# Recognizing an aromatic surface on profilin-2

Profilin-2, an actin-binding protein, poses a mixed chemical problem at the site where its terminal helices meet. Aromatic rings offer nonpolar surface to bury, while hydroxyl groups, charges and exposed backbone nearby need polar partners or water. A binder has to accommodate both kinds of chemistry.

Target sequence: MAGWQSYVDNLMCDGCCQEAAIVGYCDAKYVWAATAGGVFQSITPVEIDMIVGKDREGFFTNGLTLGAKKCSVIRDSLYVDGDCTMDIRTKSQGGEPTYNVAVGRAGRVLVFVMGKEGVHGGGLNKKAYSMAKYLRDSGF

The starting design is a helical minibinder of 79 residues: SELPDAEAERRYRRMLRFLNSREGRRRIREYMERGMSAKEILAIFRREFGMENATSPKAQMHLNLLLGQIEVIMREEAQ

The two are predicted to dock like this:
């Protein structure tokens, strides 16, 4: 039994995501579990602070990083009651595809999912939302 | 026999609150010093809080969350 890894596995099980993660953003501010070999496993406390920080405007102009991967913020509803999600897209470097990312905020953790090539953000948003709501309702 | 979901939910929340308390962290540290795994520590608390008969799918998901929380606490106490 892998504890938090089982929730990463759950997010991955339908085959739409190339990686997923559960990330603490309060006292235990680091990655709790993530798909091995992806960028989410390398998310840093500074990167977490950018996601959950009070400044909800700067990242639209400056972008942000996840595990040092440069990303654009598409939509921010992380602190909107009833939503608590954020939509992000990786930036292309060297002609590589872009990938959609969704973030869901629970009470103490963030849920991250990154889609495979061609996977739309809307389905990823619903996945992150649903897991974050479940975790929040369960006391996380 | 299977513990009803409503009672399992109440006991789950008591366990989670305990794990997040100073006393819960202190006990986890003591068990770590004895070389116990997260699973072994969970088994002690399941017995103490009356969760051994919580066998429904919903209850198993909650037990996974409690295991995860113990693992996080152990990681922090090991720093």
């Amino acid at each position: 039994m892998a504890g938090w890894q089982s929730y990463v596995d759950n997010l991955m099980c339908d085959g739409c995501c190339q990686e997923a993660a559960i990330v603490g953003y309060c006292d235990a501010k680091y990655v709790w579990a993530a798909t091995a070999g992806g960028v989410f496993q390398s998310i840093t406390p500074v990167e977490i602070d950018m996601i959950v920080g009070k400044d909800r405007e700067g990242f639209f102009t400056n972008g942000l990083t996840l595990g040092a991967k440069k990303c654009s913020v598409i939509r921010d509803s992380l602190y909107v009651d009833g939503d608590c999600t954020m939509d992000i897209r990786t930036k292309s470097q060297g002609g590589e595809p872009t990938y959609n990312v969704a973030v869901g905020r629970a009470g103490r953790v963030l849920v991250f999912v990154m889609g495979k090539e061609g996977v739309h953000g809307g389905g990823l948003n619903k996945k992150a939302y649903s897991m974050a709501k479940y975790l929040r309702d369960s006391g996380f | 026999s299977e513990l009803p979901d409503a009672e399992a939910e109440r006991r789950y929340r008591r366990m989670l609150r305990f794990l997040n308390s100073r006393e819960g962290r202190r006990r986890i540290r003591e068990y770590m010093e004895r070389g116990m795994s997260a699973k072994e520590i969970l088994a002690i608390f399941r017995r103490e809080f009356g969760m051994e008969n919580a066998t429904s799918p919903k209850a198993q998901m909650h037990l996974n969350l409690l295991l995860g929380q113990i693992e996080v606490i152990m990681r922090e106490e090991a720093q």

All structures here are predictions, and effects on binding are computed from the modelled interfaces rather than measured.

In the starting complex, the binder's fourth helix runs across the target's Y134, Y7, W4 and W32 toward Y30. Its first helix meets the target's C-terminal residues, and its third reaches the target's M1. Each mutant is made from the best design so far and compared with it.

## Around the target's chain ends

The replacement L to F at position 42, in the binder's third helix, greatly improves predicted binding. Leucine has no consistent contact with the target, whereas phenylalanine rests against the target's M1. Other binder residues also engage: K39 hydrogen-bonds to the backbone of M1, L63 packs against that methionine, and N64 hydrogen-bonds to the backbone of the target's A2. The larger ring plausibly completes a seat for the flexible methionine and steadies the N-terminus. F42 is carried forward.

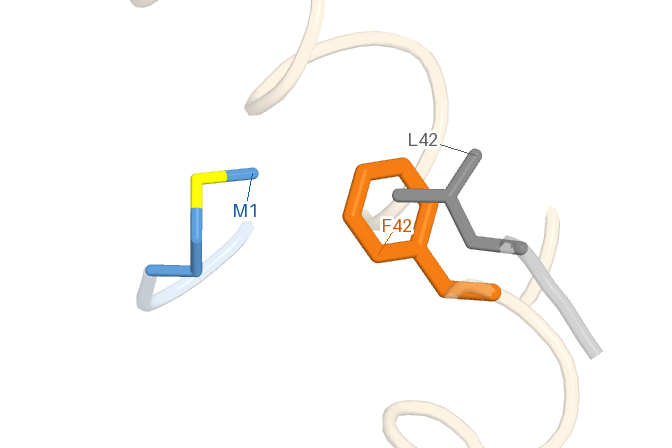
L to F at position 42 beside the target's M1, with the old side chain in gray, the new one in orange and the target in blue. Here and below, any dashes link polar atoms that lie close in one sampled model; the discussion ignores those that don't recur across predictions.

With G to I at position 68, in the fourth helix, the mutant ranks far lower. The glycine backbone hydrogen-bonds to the target's W4, and with isoleucine the binder cannot be placed reliably. A branched side chain probably prevents the close approach that this bond requires, so G68 stays.

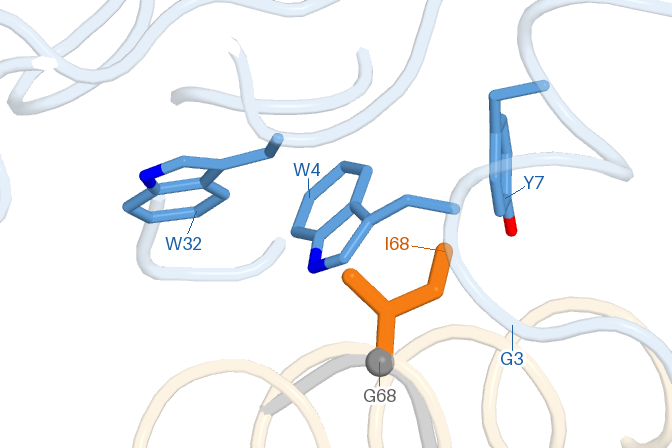
G to I at position 68, laid onto the earlier design's pose, with the target's G3, W4, Y7 and W32.

Changing F to V at position 42 sharply reduces predicted binding. Valine does not maintain the ring's contact with the target's M1, and the binder's N64 loses its hydrogen bonds to the target's A2 backbone and S6, along with its packing against S6. Valine is nonpolar but apparently too short for this position.

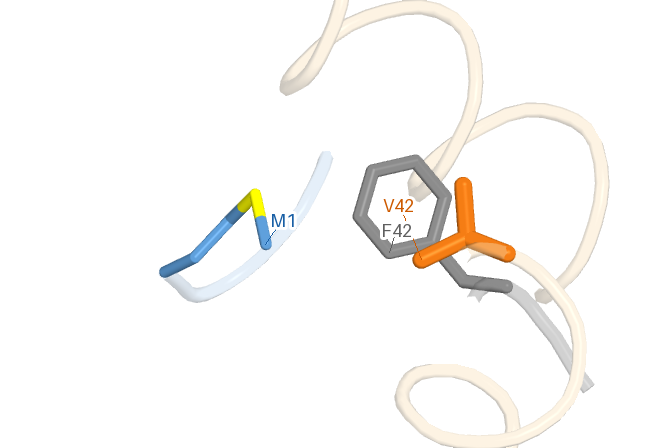
F to V at position 42, with the target's M1.

In the first helix, Y to V at position 12 gives a mutant that ranks much lower. Tyrosine lies against the target's S138 and hydrogen-bonds to its backbone. With valine, the modelled arrangement of the complex becomes uncertain. The likely reason is that valine has neither the reach of the ring nor a hydroxyl to offer.

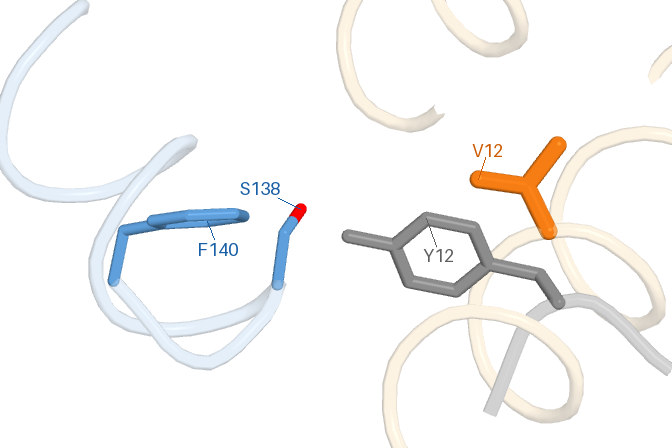
Y to V at position 12, near the target's S138 and F140.

For G to P at position 68, predicted binding is greatly reduced. No dependable model of the complex emerges, so the glycine's backbone bond to the target's W4 cannot be traced in the mutant. Proline adds bulk and lacks the amide hydrogen needed within a helix, so it may both crowd the target and distort the binder.

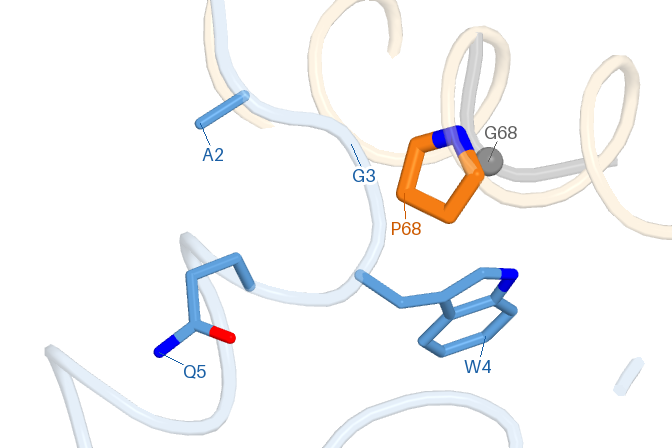
G to P at position 68, superimposed on the earlier design's pose, with the target's A2, G3, W4 and Q5.

## The Y30 edge and the N-terminal segment

The mutant with E to R at position 76, near the end of the fourth helix, ranks far lower. Glutamate fits against the target's A28 and Y30 and hydrogen-bonds to Y30. Arginine instead lies against the target's D27 and forms a salt bridge with it. A carboxylate is a good acceptor for a tyrosine hydroxyl, and a charge pair at the rim, where water competes, seems to be a poor exchange for it.

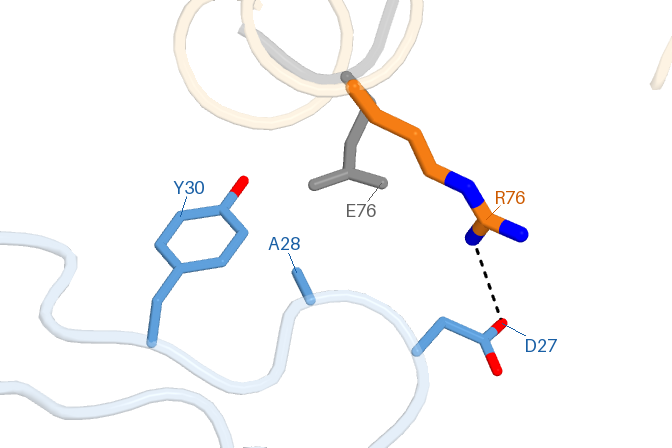
E to R at position 76, with the target's D27, A28 and Y30.

After F to A at position 42, predicted binding is strongly reduced. Alanine makes no lasting contact with the target, whose M1 also loses its backbone hydrogen bond to the binder's K39 and its packing with the binder's L63 and N64. Leucine, valine and alanine all fall short here, which suggests that the ring supports a whole cluster of interactions around the methionine.

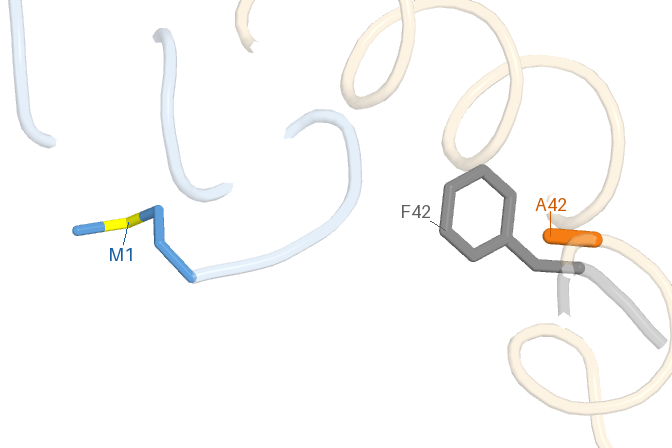
F to A at position 42, with the target's M1.

## The aromatic patch and the C-terminal tail

Replacing M to I at position 61, in the fourth helix, puts the mutant far lower in rank. The binder's M61 lies against the target's Y7 and Y134, and its backbone hydrogen-bonds to Y7. With isoleucine, the prediction settles on no trustworthy placement. Methionine is long and pliable, and it can probably follow the tyrosine rings in a way that a side chain branched next to the backbone cannot.

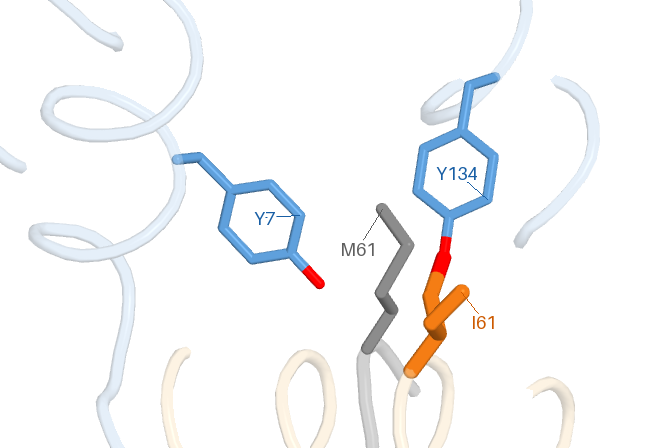
M to I at position 61, beside the target's Y7 and Y134.

The replacement G to T at position 68 reduces predicted binding by a wide margin. Where glycine brings its backbone within bonding distance of the target's W4, threonine leaves the binder's position unresolved. Isoleucine, proline and threonine differ chemically but share this outcome, so lack of room is the simplest inference.

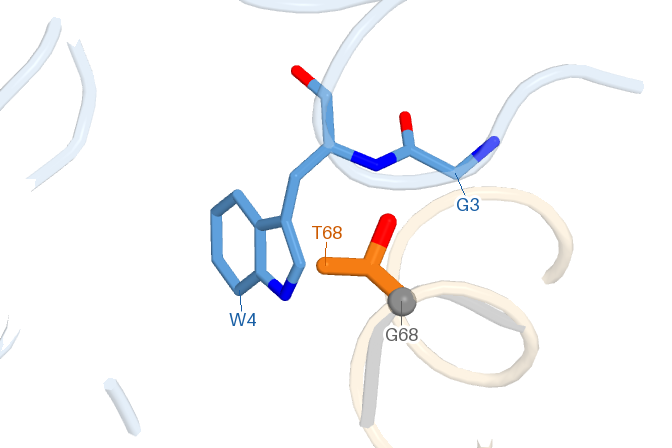
G to T at position 68, overlaid on the earlier design's pose, with the target's G3 and W4.

With L to D at position 16, in the first helix, the design ranks much lower. Leucine covers the target's F140, while aspartate gives up that contact for a salt bridge to the target's R108. Packing is also lost between the binder's N64 and the target's S6, and between the binder's L65 and the target's L135. The new charge pair apparently cannot repay the loss of nonpolar contact with the terminal ring.

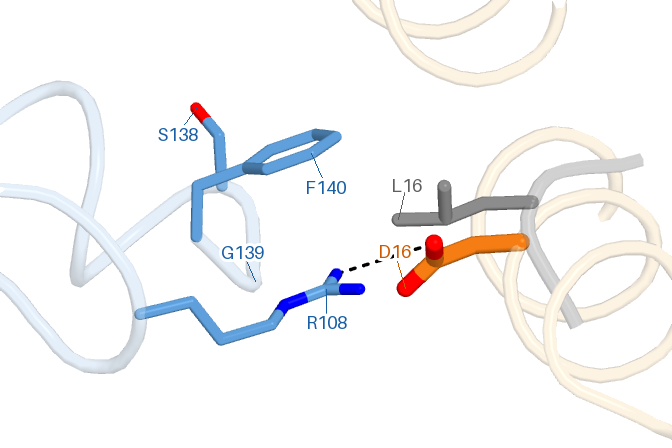
L to D at position 16, with the target's R108, S138, G139 and F140.

In the fourth helix, L to Q at position 65 greatly reduces predicted binding. Leucine nestles among the target's W4, Y7, Y134, L135 and F140, and the glutamine mutant yields no reliable complex. Although glutamine is of similar size, its amide would probably have to shed water without finding good partners in this largely nonpolar hollow.

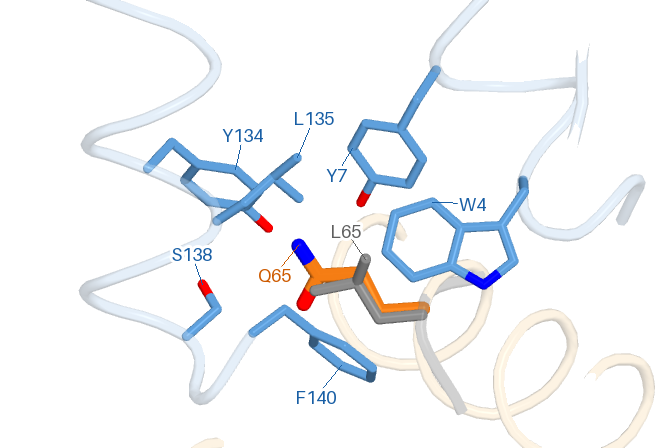
L to Q at position 65, laid onto the earlier design's pose, among the target's W4, Y7, Y134, L135 and F140.

The mutant carrying L to W at position 65 also ranks far lower. Its position on the target is too uncertain for new contacts to be read. An indole might seem a natural partner for the aromatic rings that surround leucine, but it is much larger and probably does not fit between them.

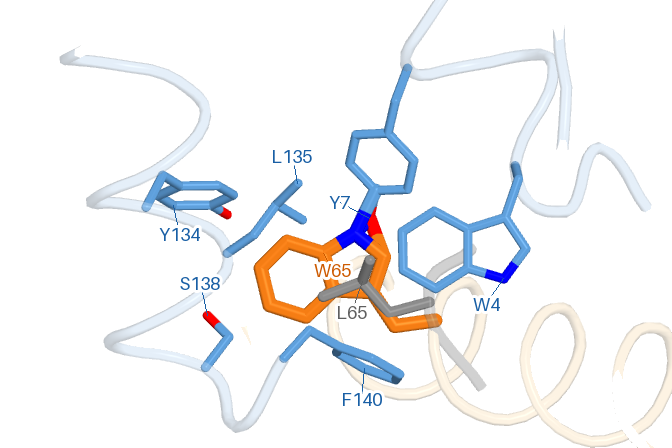
L to W at position 65, among the target's W4, Y7, Y134, L135 and F140.

For L to F at position 65, predicted binding is again sharply reduced. Phenylalanine is nonpolar and smaller than tryptophan, yet it too leaves the binder without a well-defined placement. Taken together, the replacements here suggest that the hollow selects for both nonpolar character and the compact, branched shape of leucine, which is retained.

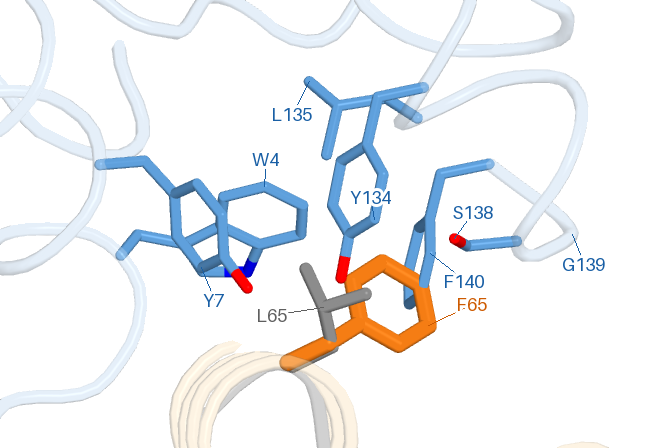
L to F at position 65, superimposed on the earlier design's pose, with the target's W4, Y7, Y134, L135 and F140.

## The polar rims at Y30 and S138

The change R to M at position 75, in the fourth helix, ranks much lower. Arginine lies along the target's Y30 and hydrogen-bonds to the backbone of the adjacent V31. Methionine preserves the packing, but its side chain cannot donate that bond. Farther away, the binder's K39 and N64 lose their bonds to the target's M1 and A2 backbones, and the binder's L67 parts from A2. The arginine may therefore help set the position of the whole helix.

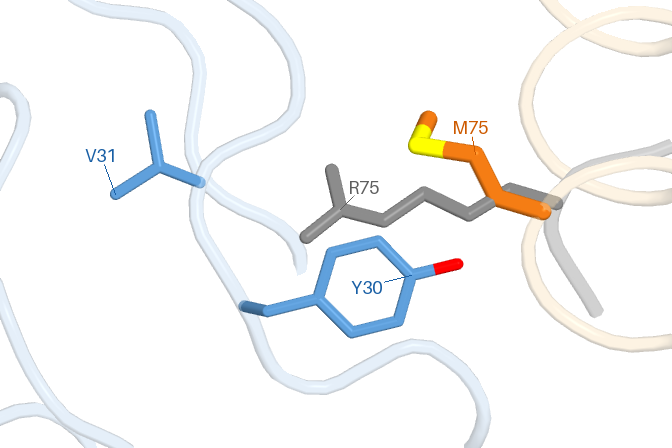
R to M at position 75, with the target's Y30 and V31.

With E to F at position 76, predicted binding is reduced, though less severely than with arginine. The ring only grazes the target's D27 and Y30, giving up glutamate's packing and its hydrogen bond to Y30. The backbone of the binder's V72 gains a bond to Y30, but the binder's K39 loses its bond to the target's M1, and the binder's N64 and L65 stop packing against the target's S6 and L135, respectively. This edge seems to suit an acceptor better than a nonpolar ring.

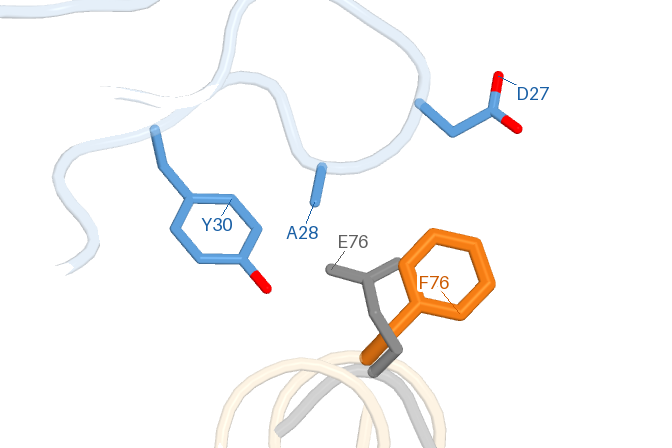
E to F at position 76, with the target's D27, A28 and Y30.

The mutant with H to R at position 62, in the fourth helix, ranks higher. Histidine only brushes the target's Y7, Y134 and S138, whereas arginine settles against S138 and hydrogen-bonds to it. Elsewhere, the binder's N64 shifts its packing from the target's S6 to G3, and the binder's L65 and L67 lose contact with the target's Y134 and A2, respectively. The longer side chain plausibly turns a marginal contact into a useful one that outweighs those losses. R62 joins F42 in the best design so far.

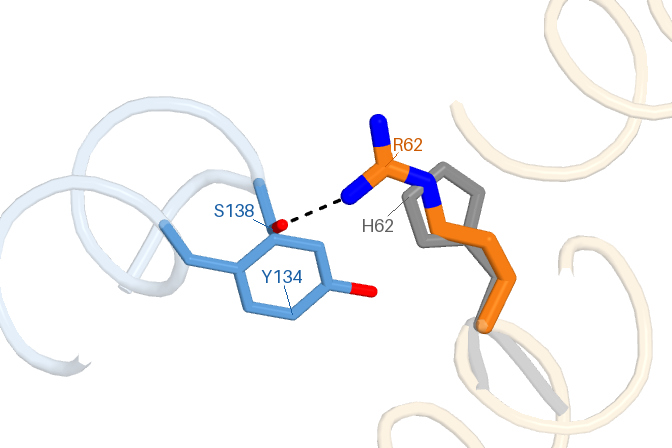
H to R at position 62, beside the target's Y134 and S138.

On this new background, E to R at position 76 strongly reduces predicted binding. Arginine again trades glutamate's contacts with the target's A28 and Y30 for a salt bridge to D27. The binder's R62 gains a hydrogen bond to the target's Y134, and its N64 regains packing against the target's S6, but these do not appear to compensate. The repeated result points to a local preference for glutamate, and E76 stays.

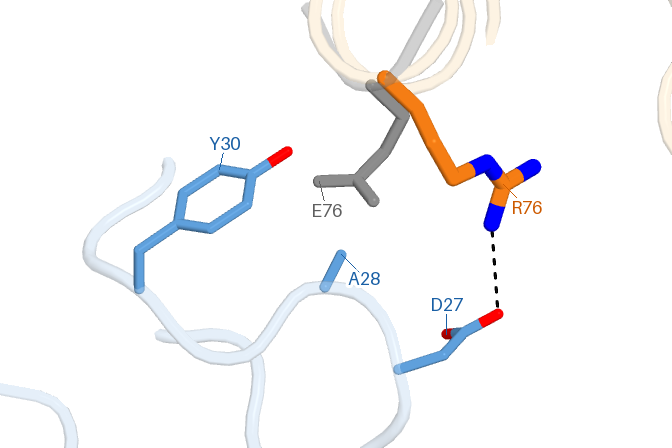
E to R at position 76, shown with the target's D27, A28 and Y30.

## The interface as a whole

The best design overall combines L to F at position 42 with H to R at position 62. It ranks far higher than the starting design, and its interface is predicted with confidence.

Final sequence: SELPDAEAERRYRRMLRFLNSREGRRRIREYMERGMSAKEIFAIFRREFGMENATSPKAQMRLNLLLGQIEVIMREEAQ

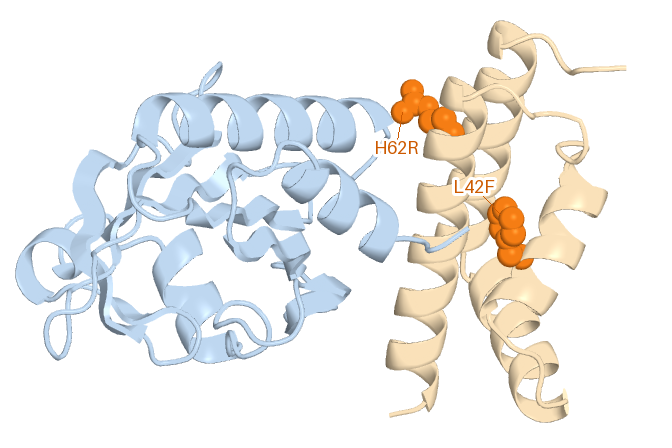
The final complex, with the target in pale blue, the binder in pale orange and the side chains that differ from the start as orange spheres.

At the center of this site, the predictions favor a closely fitting helix: leucine at binder position 65 for the aromatic hollow, flexible methionine at 61 against the tyrosines, and glycine at 68, where the backbone approaches the target's W4. Each end of the target chain is best served by a nonpolar partner, with the binder's F42 against M1 and its L16 against F140.

Around that core, the predictions favor polar side chains long enough to reach backbone groups and hydroxyls. The binder's Y12 and R62 bond to the target's S138, its R75 to the backbone of the target's V31, and its E76 to the target's Y30.

They disfavor added bulk at binder position 68, polar or aromatic replacements at 65, branching near the backbone at 61, smaller side chains at 12 and 42, and nonpolar replacements at 75 and 76. They also argue against gaining a salt bridge at 16 or 76 at the expense of the packing or hydrogen bonding already there.